Biochemist: The target is the molybdopterin synthase sulfur carrier subunit from Alteromonadaceae. Its site mixes greasy side chains with charges and exposed backbone, so how does a nanobody cover the former without leaving polar groups unpaired?

The target sequence is: MKITIKTFAQTREITKTPSLELDVEEKATVASVMAKLQERDENWSLALDTSVLTACNHQLCEKDMVLCDGDEVAFFPPVTGG

The starting nanobody is: EVQLLESGGGEVQPGGSLRLSCAASGFTFSSYAMSWYRQAPGKQREWVSVIYTLGGTEYAESVKGRFTISRDNAKNTLYLQMSSLRAEDTAVYYCAKLDLDVTDDYLNLEPYWGQGTLVTVKP

This is the structural model for those sequences.
Amino acid sequence: MKITIKTFAQTREITKTPSLELDVEEKATVASVMAKLQERDENWSLALDTSVLTACNHQLCEKDMVLCDGDEVAFFPPVTGG
Amino acid sequence: EVQLLESGGGEVQPGGSLRLSCAASGFTFSSYAMSWYRQAPGKQREWVSVIYTLGGTEYAESVKGRFTISRDNAKNTLYLQMSSLRAEDTAVYYCAKLDLDVTDDYLNLEPYWGQGTLVTVKP
Repeated sequence: MKITIKTFAQTREITKTPSLELDVEEKATVASVMAKLQERDENWSLALDTSVLTACNHQLCEKDMVLCDGDEVAFFPPVTGG
Repeated sequence: EVQLLESGGGEVQPGGSLRLSCAASGFTFSSYAMSWYRQAPGKQREWVSVIYTLGGTEYAESVKGRFTISRDNAKNTLYLQMSSLRAEDTAVYYCAKLDLDVTDDYLNLEPYWGQGTLVTVKP
């Protein structure tokens, strides 16, 4: 199935990847997607090895959440805007 | 009119425990992720922990294994159980309702803050 990954703030700066489409196994979780992304390169490994929050379809979601085809997953630091 | 009222702060010796509470009103508590932040004197407010609407939890590395976040949706109350407290845990602790403001190219975490409760770990 296909999902869309979005990054913001420091996560975007480190990965240099604002958005990408990713092919994942059915019933993939946010956590399993993070593990797959961390194998992508050193920038993704560094970005996701720090404290990051996740959102699924524009709502904060836990990392054990099971994803569906066409879902959007965002990664961003727990820093408040300003 | 979101209102968040923290309580349970106080003075404690190193290695001690405290339980913080946050009474919430003015919104559907069960529909939002809730978080604790803290601010030590002279430092920026930093994230401590989050509890999601489905009950998942996450912690800052500095508190993992020592702090436990929980919520009681029937009482509209957020909790933080703190154990093995250290001097560096001294801070004002803030309850936060977390909202997202998201567009295609922009994401902003918009917390609504309580007044805070002071935790002092004696030297």

Structural biologist: It starts with CDR3 against target Phe8, Leu60 and Phe76, CDR2 along target Leu60 to Lys63, and framework residues around target Pro78. All structures and binding effects here are computed, not measured. Numbering runs sequentially along each chain, without an antibody scheme.

Biochemist: Binder Leu107, in CDR3, rests on target Phe8 and Phe76. Predict the consequence of Leu107Trp for engagement.

Structural biologist: Probably no change, so leucine stays. Tryptophan also reaches target Lys6, Ala55 and Ala74, among others, but contacts lost elsewhere may cancel the extra coverage.

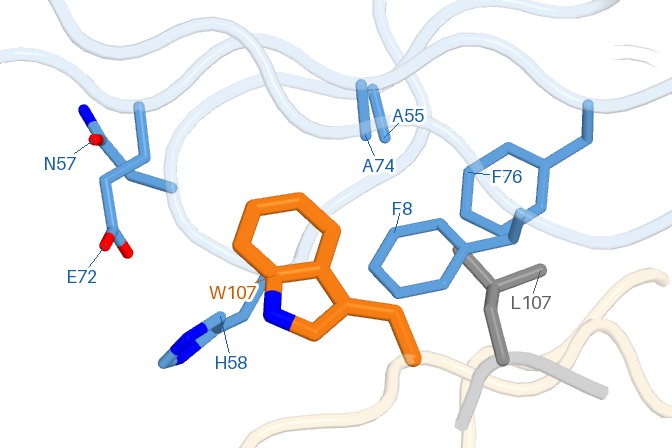
Leu107Trp, old side chain gray and new orange, with target residues including Phe8, Ala74 and Phe76 in blue. Here and below, any dashes link polar atoms that lie close in one sampled model; the text follows the consensus of the predictions, so the two can differ.

Biochemist: In CDR2, the Gly56 backbone hydrogen-bonds to target Glu62. What happens to binding with Gly56His?

Structural biologist: It is predicted to be roughly unchanged, and glycine stays. Histidine lies against Glu62 without that bond, perhaps an even trade.

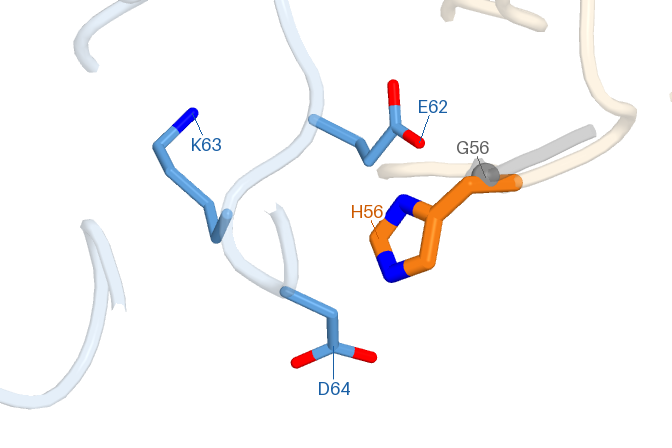
Gly56His beside target Glu62, Lys63 and Asp64.

Biochemist: Ala33 in CDR1 touches target Leu60. Would you expect Ala33Met to help?

Structural biologist: No, it is expected to hinder engagement. Methionine still meets Leu60, but binder Tyr52 and Leu98 lose it, suggesting that the longer chain crowds out its neighbours.

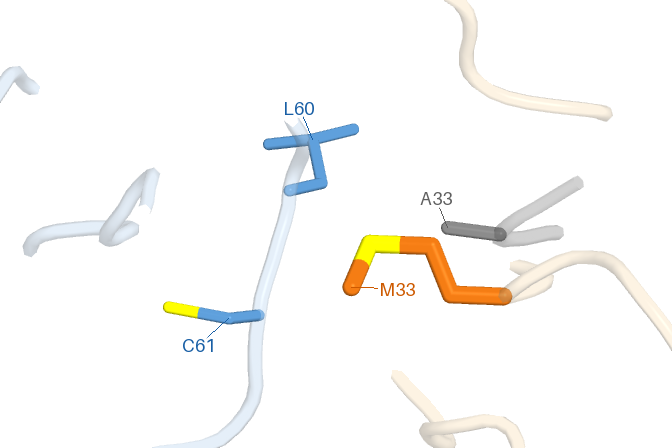
Ala33Met with target Leu60 and Cys61.

Biochemist: CDR2's Glu58 forms a salt bridge with target Lys63, and CDR3's Val102 contacts target His58. True or false: Glu58Thr with Val102Ile strengthens binding.

Structural biologist: True, predicted binding improves, and both enter the working design. Threonine only grazes target Thr50, Val52 and Lys63, while isoleucine keeps His58. Binder Val50 now meets target Leu53, and binder Tyr52 hydrogen-bonds to the target Thr54 backbone. That may outweigh the lost salt bridge, though neither mutation can be credited alone.

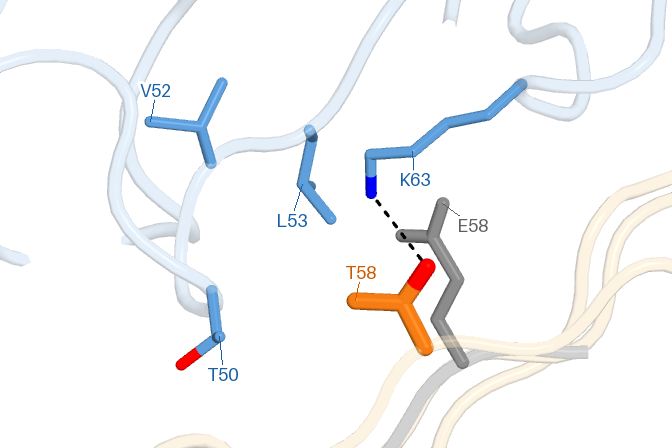
Glu58Thr with target Thr50, Val52, Leu53 and Lys63.

Biochemist: CDR2's Leu54 meets target Glu62 through packing and a backbone hydrogen bond. Is Leu54Gln a gain or a loss, in your view?

Structural biologist: Seemingly a wash in the predictions, so leucine remains. Glutamine keeps the packing without the bond, suggesting some tolerance here.

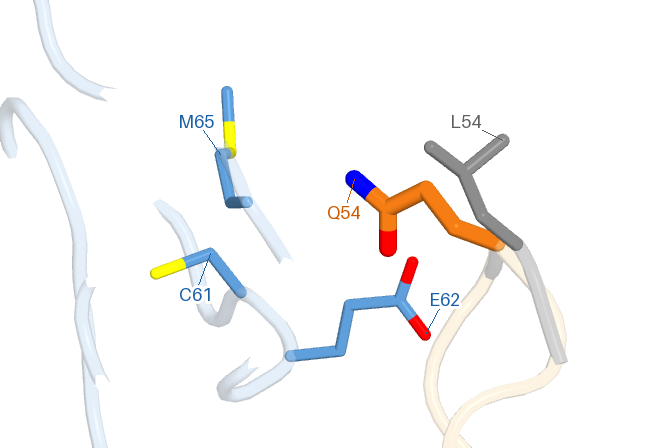
Leu54Gln near target Cys61, Glu62 and Met65.

Biochemist: Besides bonding to target Thr54, CDR2's Tyr52 covers target Leu60, Cys61 and Glu62. Predict the consequence of Tyr52Thr.

Structural biologist: Much weaker predicted engagement. Threonine retains Leu60 and Cys61 but seems too short to reach the other two, and binder Val50, Leu98 and Leu100 also lose hydrophobic contacts.

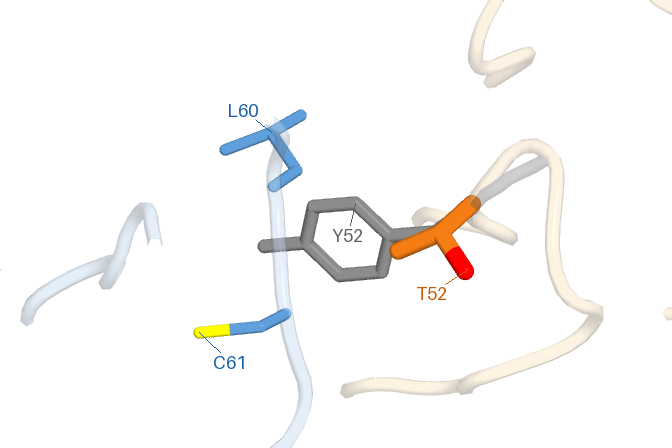
Tyr52Thr with target Leu60 and Cys61, the old binder superimposed on the new pose.

Biochemist: In CDR2, Val50 contacts target Leu53, and Thr58 skims target Thr50, Val52 and Lys63. What happens if we go with Val50Phe and Thr58Leu?

Structural biologist: Modelled binding gets weaker. Phenylalanine spans target Leu53 and Leu60, leucine meets target Ser51 and Val52, and new hydrogen bonds form nearby. However, binder Ala33 and Leu98 lose Leu60. The ring may displace them, but this round cannot separate the mutations.

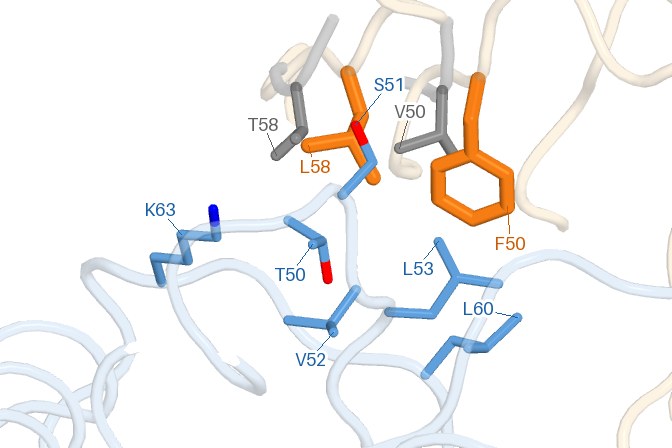
Val50Phe and Thr58Leu with target Ser51, Val52, Leu53 and Leu60.

Biochemist: Back to binder Tyr52, on target Thr54 and Leu60 to Glu62. Would you expect Tyr52Val to help?

Structural biologist: No, computed engagement falls. Valine touches Leu60 to Glu62 but has no hydroxyl for the Thr54 bond, and neighbouring contacts slip. Hydrophobic contact alone appears insufficient.

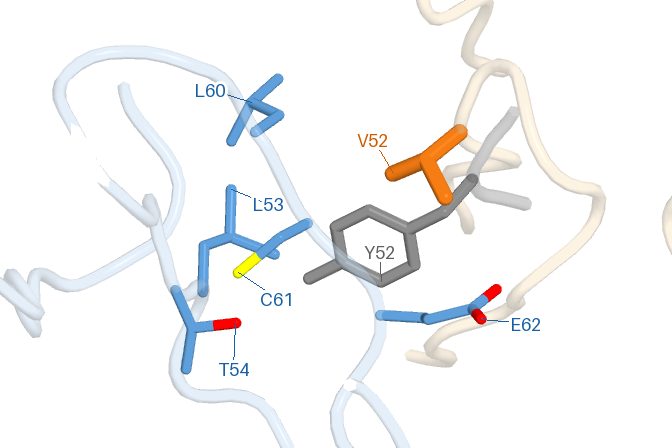
Tyr52Val with target Thr54, Leu60, Cys61 and Glu62.

Biochemist: Binder Gly56 now only brushes target Glu62. True or false: Gly56Tyr strengthens binding.

Structural biologist: False; predicted binding is far weaker. No reliable arrangement of the complex emerges, so contacts cannot explain why tyrosine fares badly where histidine is tolerated in the starting design.

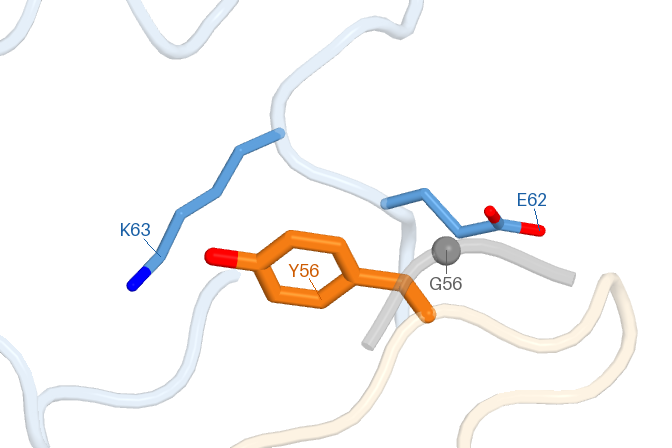
Gly56Tyr with target Glu62 and Lys63.

Biochemist: Is Tyr52Lys, replacing the binder ring that links target Thr54 with Leu60 to Glu62, a gain or a loss?

Structural biologist: Seemingly a large loss in computed binding, with the binder's placement uncertain. A flexible, charged chain is presumably a poor substitute for a ring that holds its hydroxyl in position.

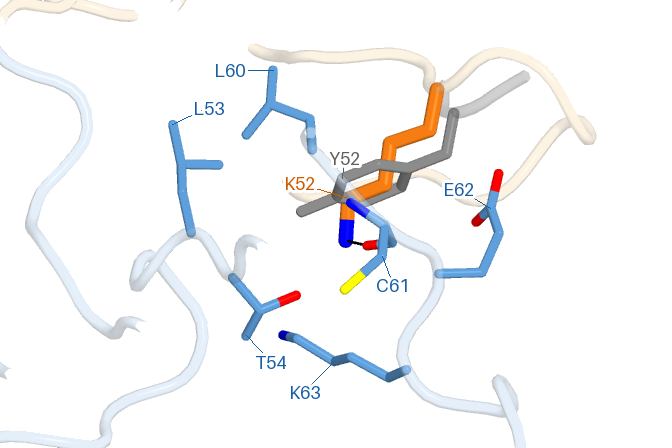
Tyr52Lys with target Thr54, Leu60, Glu62 and Lys63.

Biochemist: Binder Val50 sits against target Leu53. Predict the consequence of Val50Leu.

Structural biologist: Probably weaker engagement, by the predictions. Leucine keeps Leu53, but framework Trp47 loses target Ser51. As with phenylalanine, extra bulk here may disturb the neighbours.

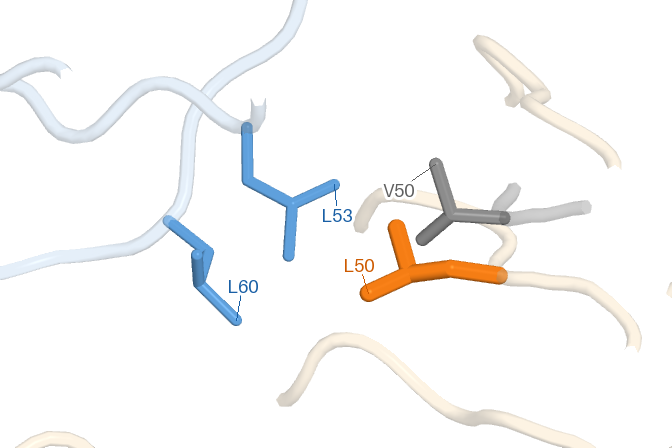
Val50Leu with target Leu53 and Leu60.

Biochemist: In the working design, CDR3's Pro111 has no consistent target contact. What happens with Pro111Tyr?

Structural biologist: Predicted binding gets much weaker. Tyrosine just grazes target Val79, and binder Asp104 comes close to target Glu72. Repulsion may contribute, but the same pairing accompanies the neutral Gly56His, so the size of the loss is unexplained.

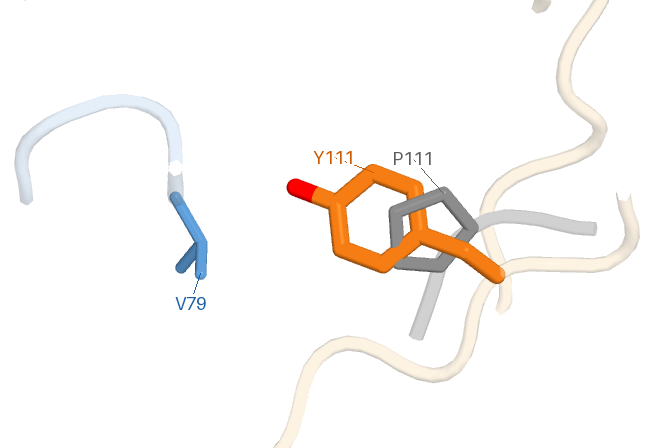
Pro111Tyr beside target Val79.

Biochemist: Would you expect Pro111Ile, at that same unengaged binder position, to help?

Structural biologist: Yes, it is predicted to help, and it joins the working design. Isoleucine lightly touches target Val79 and Thr80, while binder Thr58 settles against target Lys63. An aliphatic chain may suit this edge better than a large ring, though such light contacts are thin evidence.

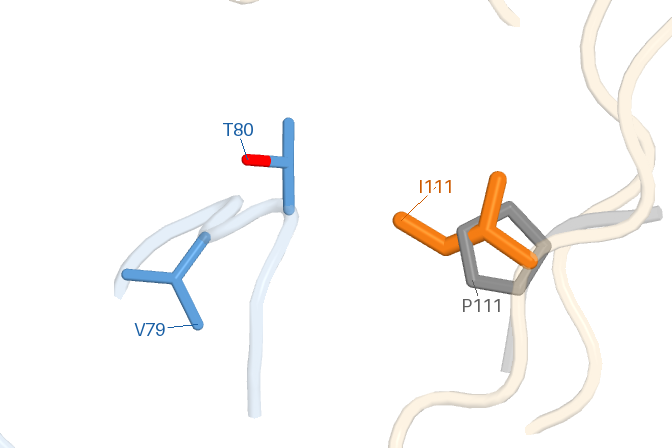
Pro111Ile beside target Val79 and Thr80.

Biochemist: CDR3's Thr103 scarcely reaches target Phe8. True or false: Thr103Pro strengthens binding.

Structural biologist: True, modelled binding improves, and proline is kept. It has no stable contact itself, but binder Asp105 gains a salt bridge to target Lys6 and packing against Phe8. Binder Tyr52 adds a hydrogen bond to target Thr54, while binder Ile102 loses a backbone bond to target His58. Proline's restricted backbone may favourably shape the loop.

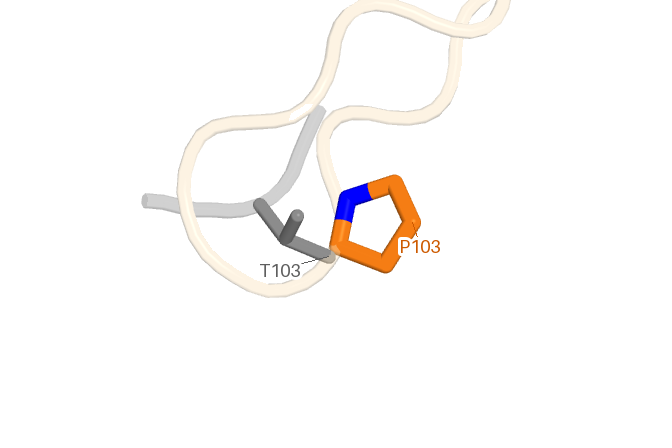
Thr103Pro, with no target residue near enough to draw.

Biochemist: In CDR2, Tyr52 bonds to target Thr54 and covers Leu60 to Glu62, while Gly55 brushes that glutamate. Is Tyr52His with Gly55Tyr a gain or a loss?

Structural biologist: A large predicted loss. Histidine keeps only target Cys61 and Glu62, and the new tyrosine hardly meets Glu62. Losing the Thr54 bonds is a plausible cause, although either mutation could contribute.

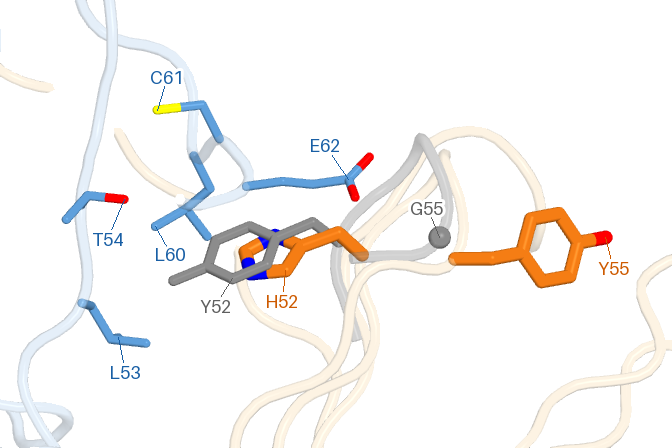
Tyr52His and Gly55Tyr with target Thr54, Leu60, Cys61 and Glu62.

Biochemist: Binder Leu54 leans on target Glu62, which binder Gly55 skims. Predict the consequence of Leu54Thr with Gly55Tyr.

Structural biologist: Weaker engagement is expected. Threonine hydrogen-bonds to Glu62 and the new tyrosine again adds little contact, while binder Tyr52 loses its bonds to target Thr54. Together, the mutations may shift CDR2 out of register.

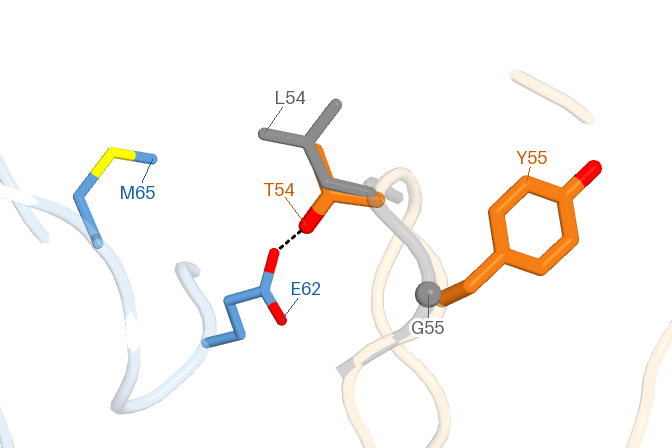
Leu54Thr and Gly55Tyr with target Glu62 and Met65.

Biochemist: CDR3's Leu100 nestles against target Gln59, Leu60 and Phe76. What happens with Leu100Phe?

Structural biologist: Computed binding gets weaker. The ring keeps those partners and adds target Ala55 and His58, but binder Asp105 comes off target Phe8. Accommodating it may distort the loop.

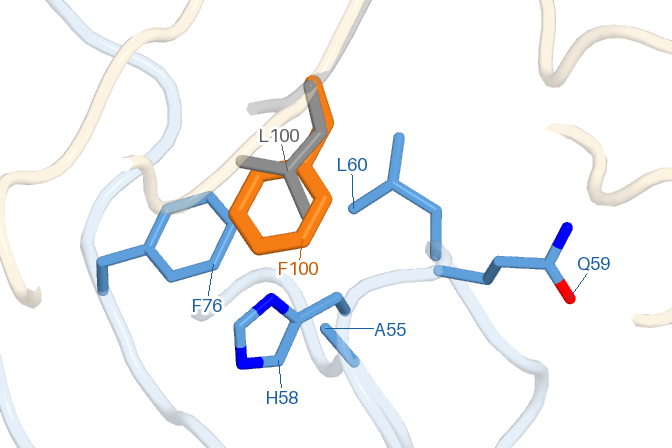
Leu100Phe with target Ala55, His58, Gln59, Leu60 and Phe76.

Biochemist: Which design comes out best overall?

Structural biologist: The one carrying Glu58Thr, Val102Ile, Thr103Pro and Pro111Ile. It is predicted to bind far better than the start, with a confidently modelled interface.

Its sequence is: EVQLLESGGGEVQPGGSLRLSCAASGFTFSSYAMSWYRQAPGKQREWVSVIYTLGGTTYAESVKGRFTISRDNAKNTLYLQMSSLRAEDTAVYYCAKLDLDIPDDYLNLEIYWGQGTLVTVKP

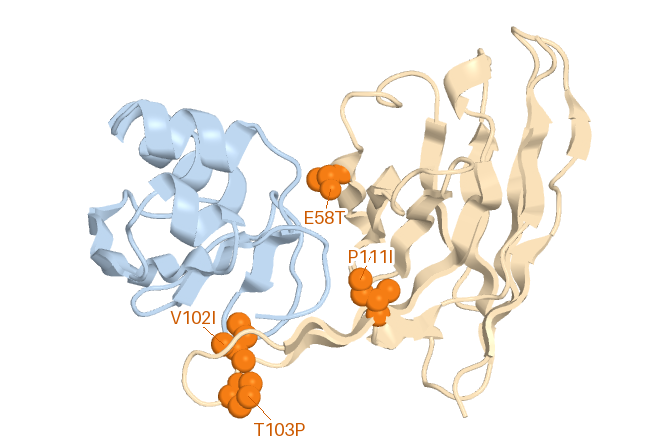
The final complex, target pale blue and binder pale orange, with side chains that differ from the start as orange spheres.

Biochemist: So what does this target want from a binder?

Structural biologist: The predictions favour tyrosine at binder position 52, its ring over target Leu60 to Glu62 and its hydroxyl available to target Thr54. Around it they favour modestly sized hydrophobic residues: binder Ala33, Leu98 and Leu100 on target Leu60, binder Val50 on target Leu53, and binder Leu107 on target Phe8 and Phe76. Framework Tyr37 and Trp47 hold target Pro78, though no round varies them.

They also favour binder Thr58 and Ile102 as a pair, Ile111 beside target Thr80, and Pro103 in a loop that presents binder Asp105 to target Lys6 and Arg12. They argue against replacing binder Tyr52, enlarging positions 33, 50 or 100, or placing tyrosine at 56, 111 and possibly 55. Extra contact seems to offer little here when it costs the neighbours theirs.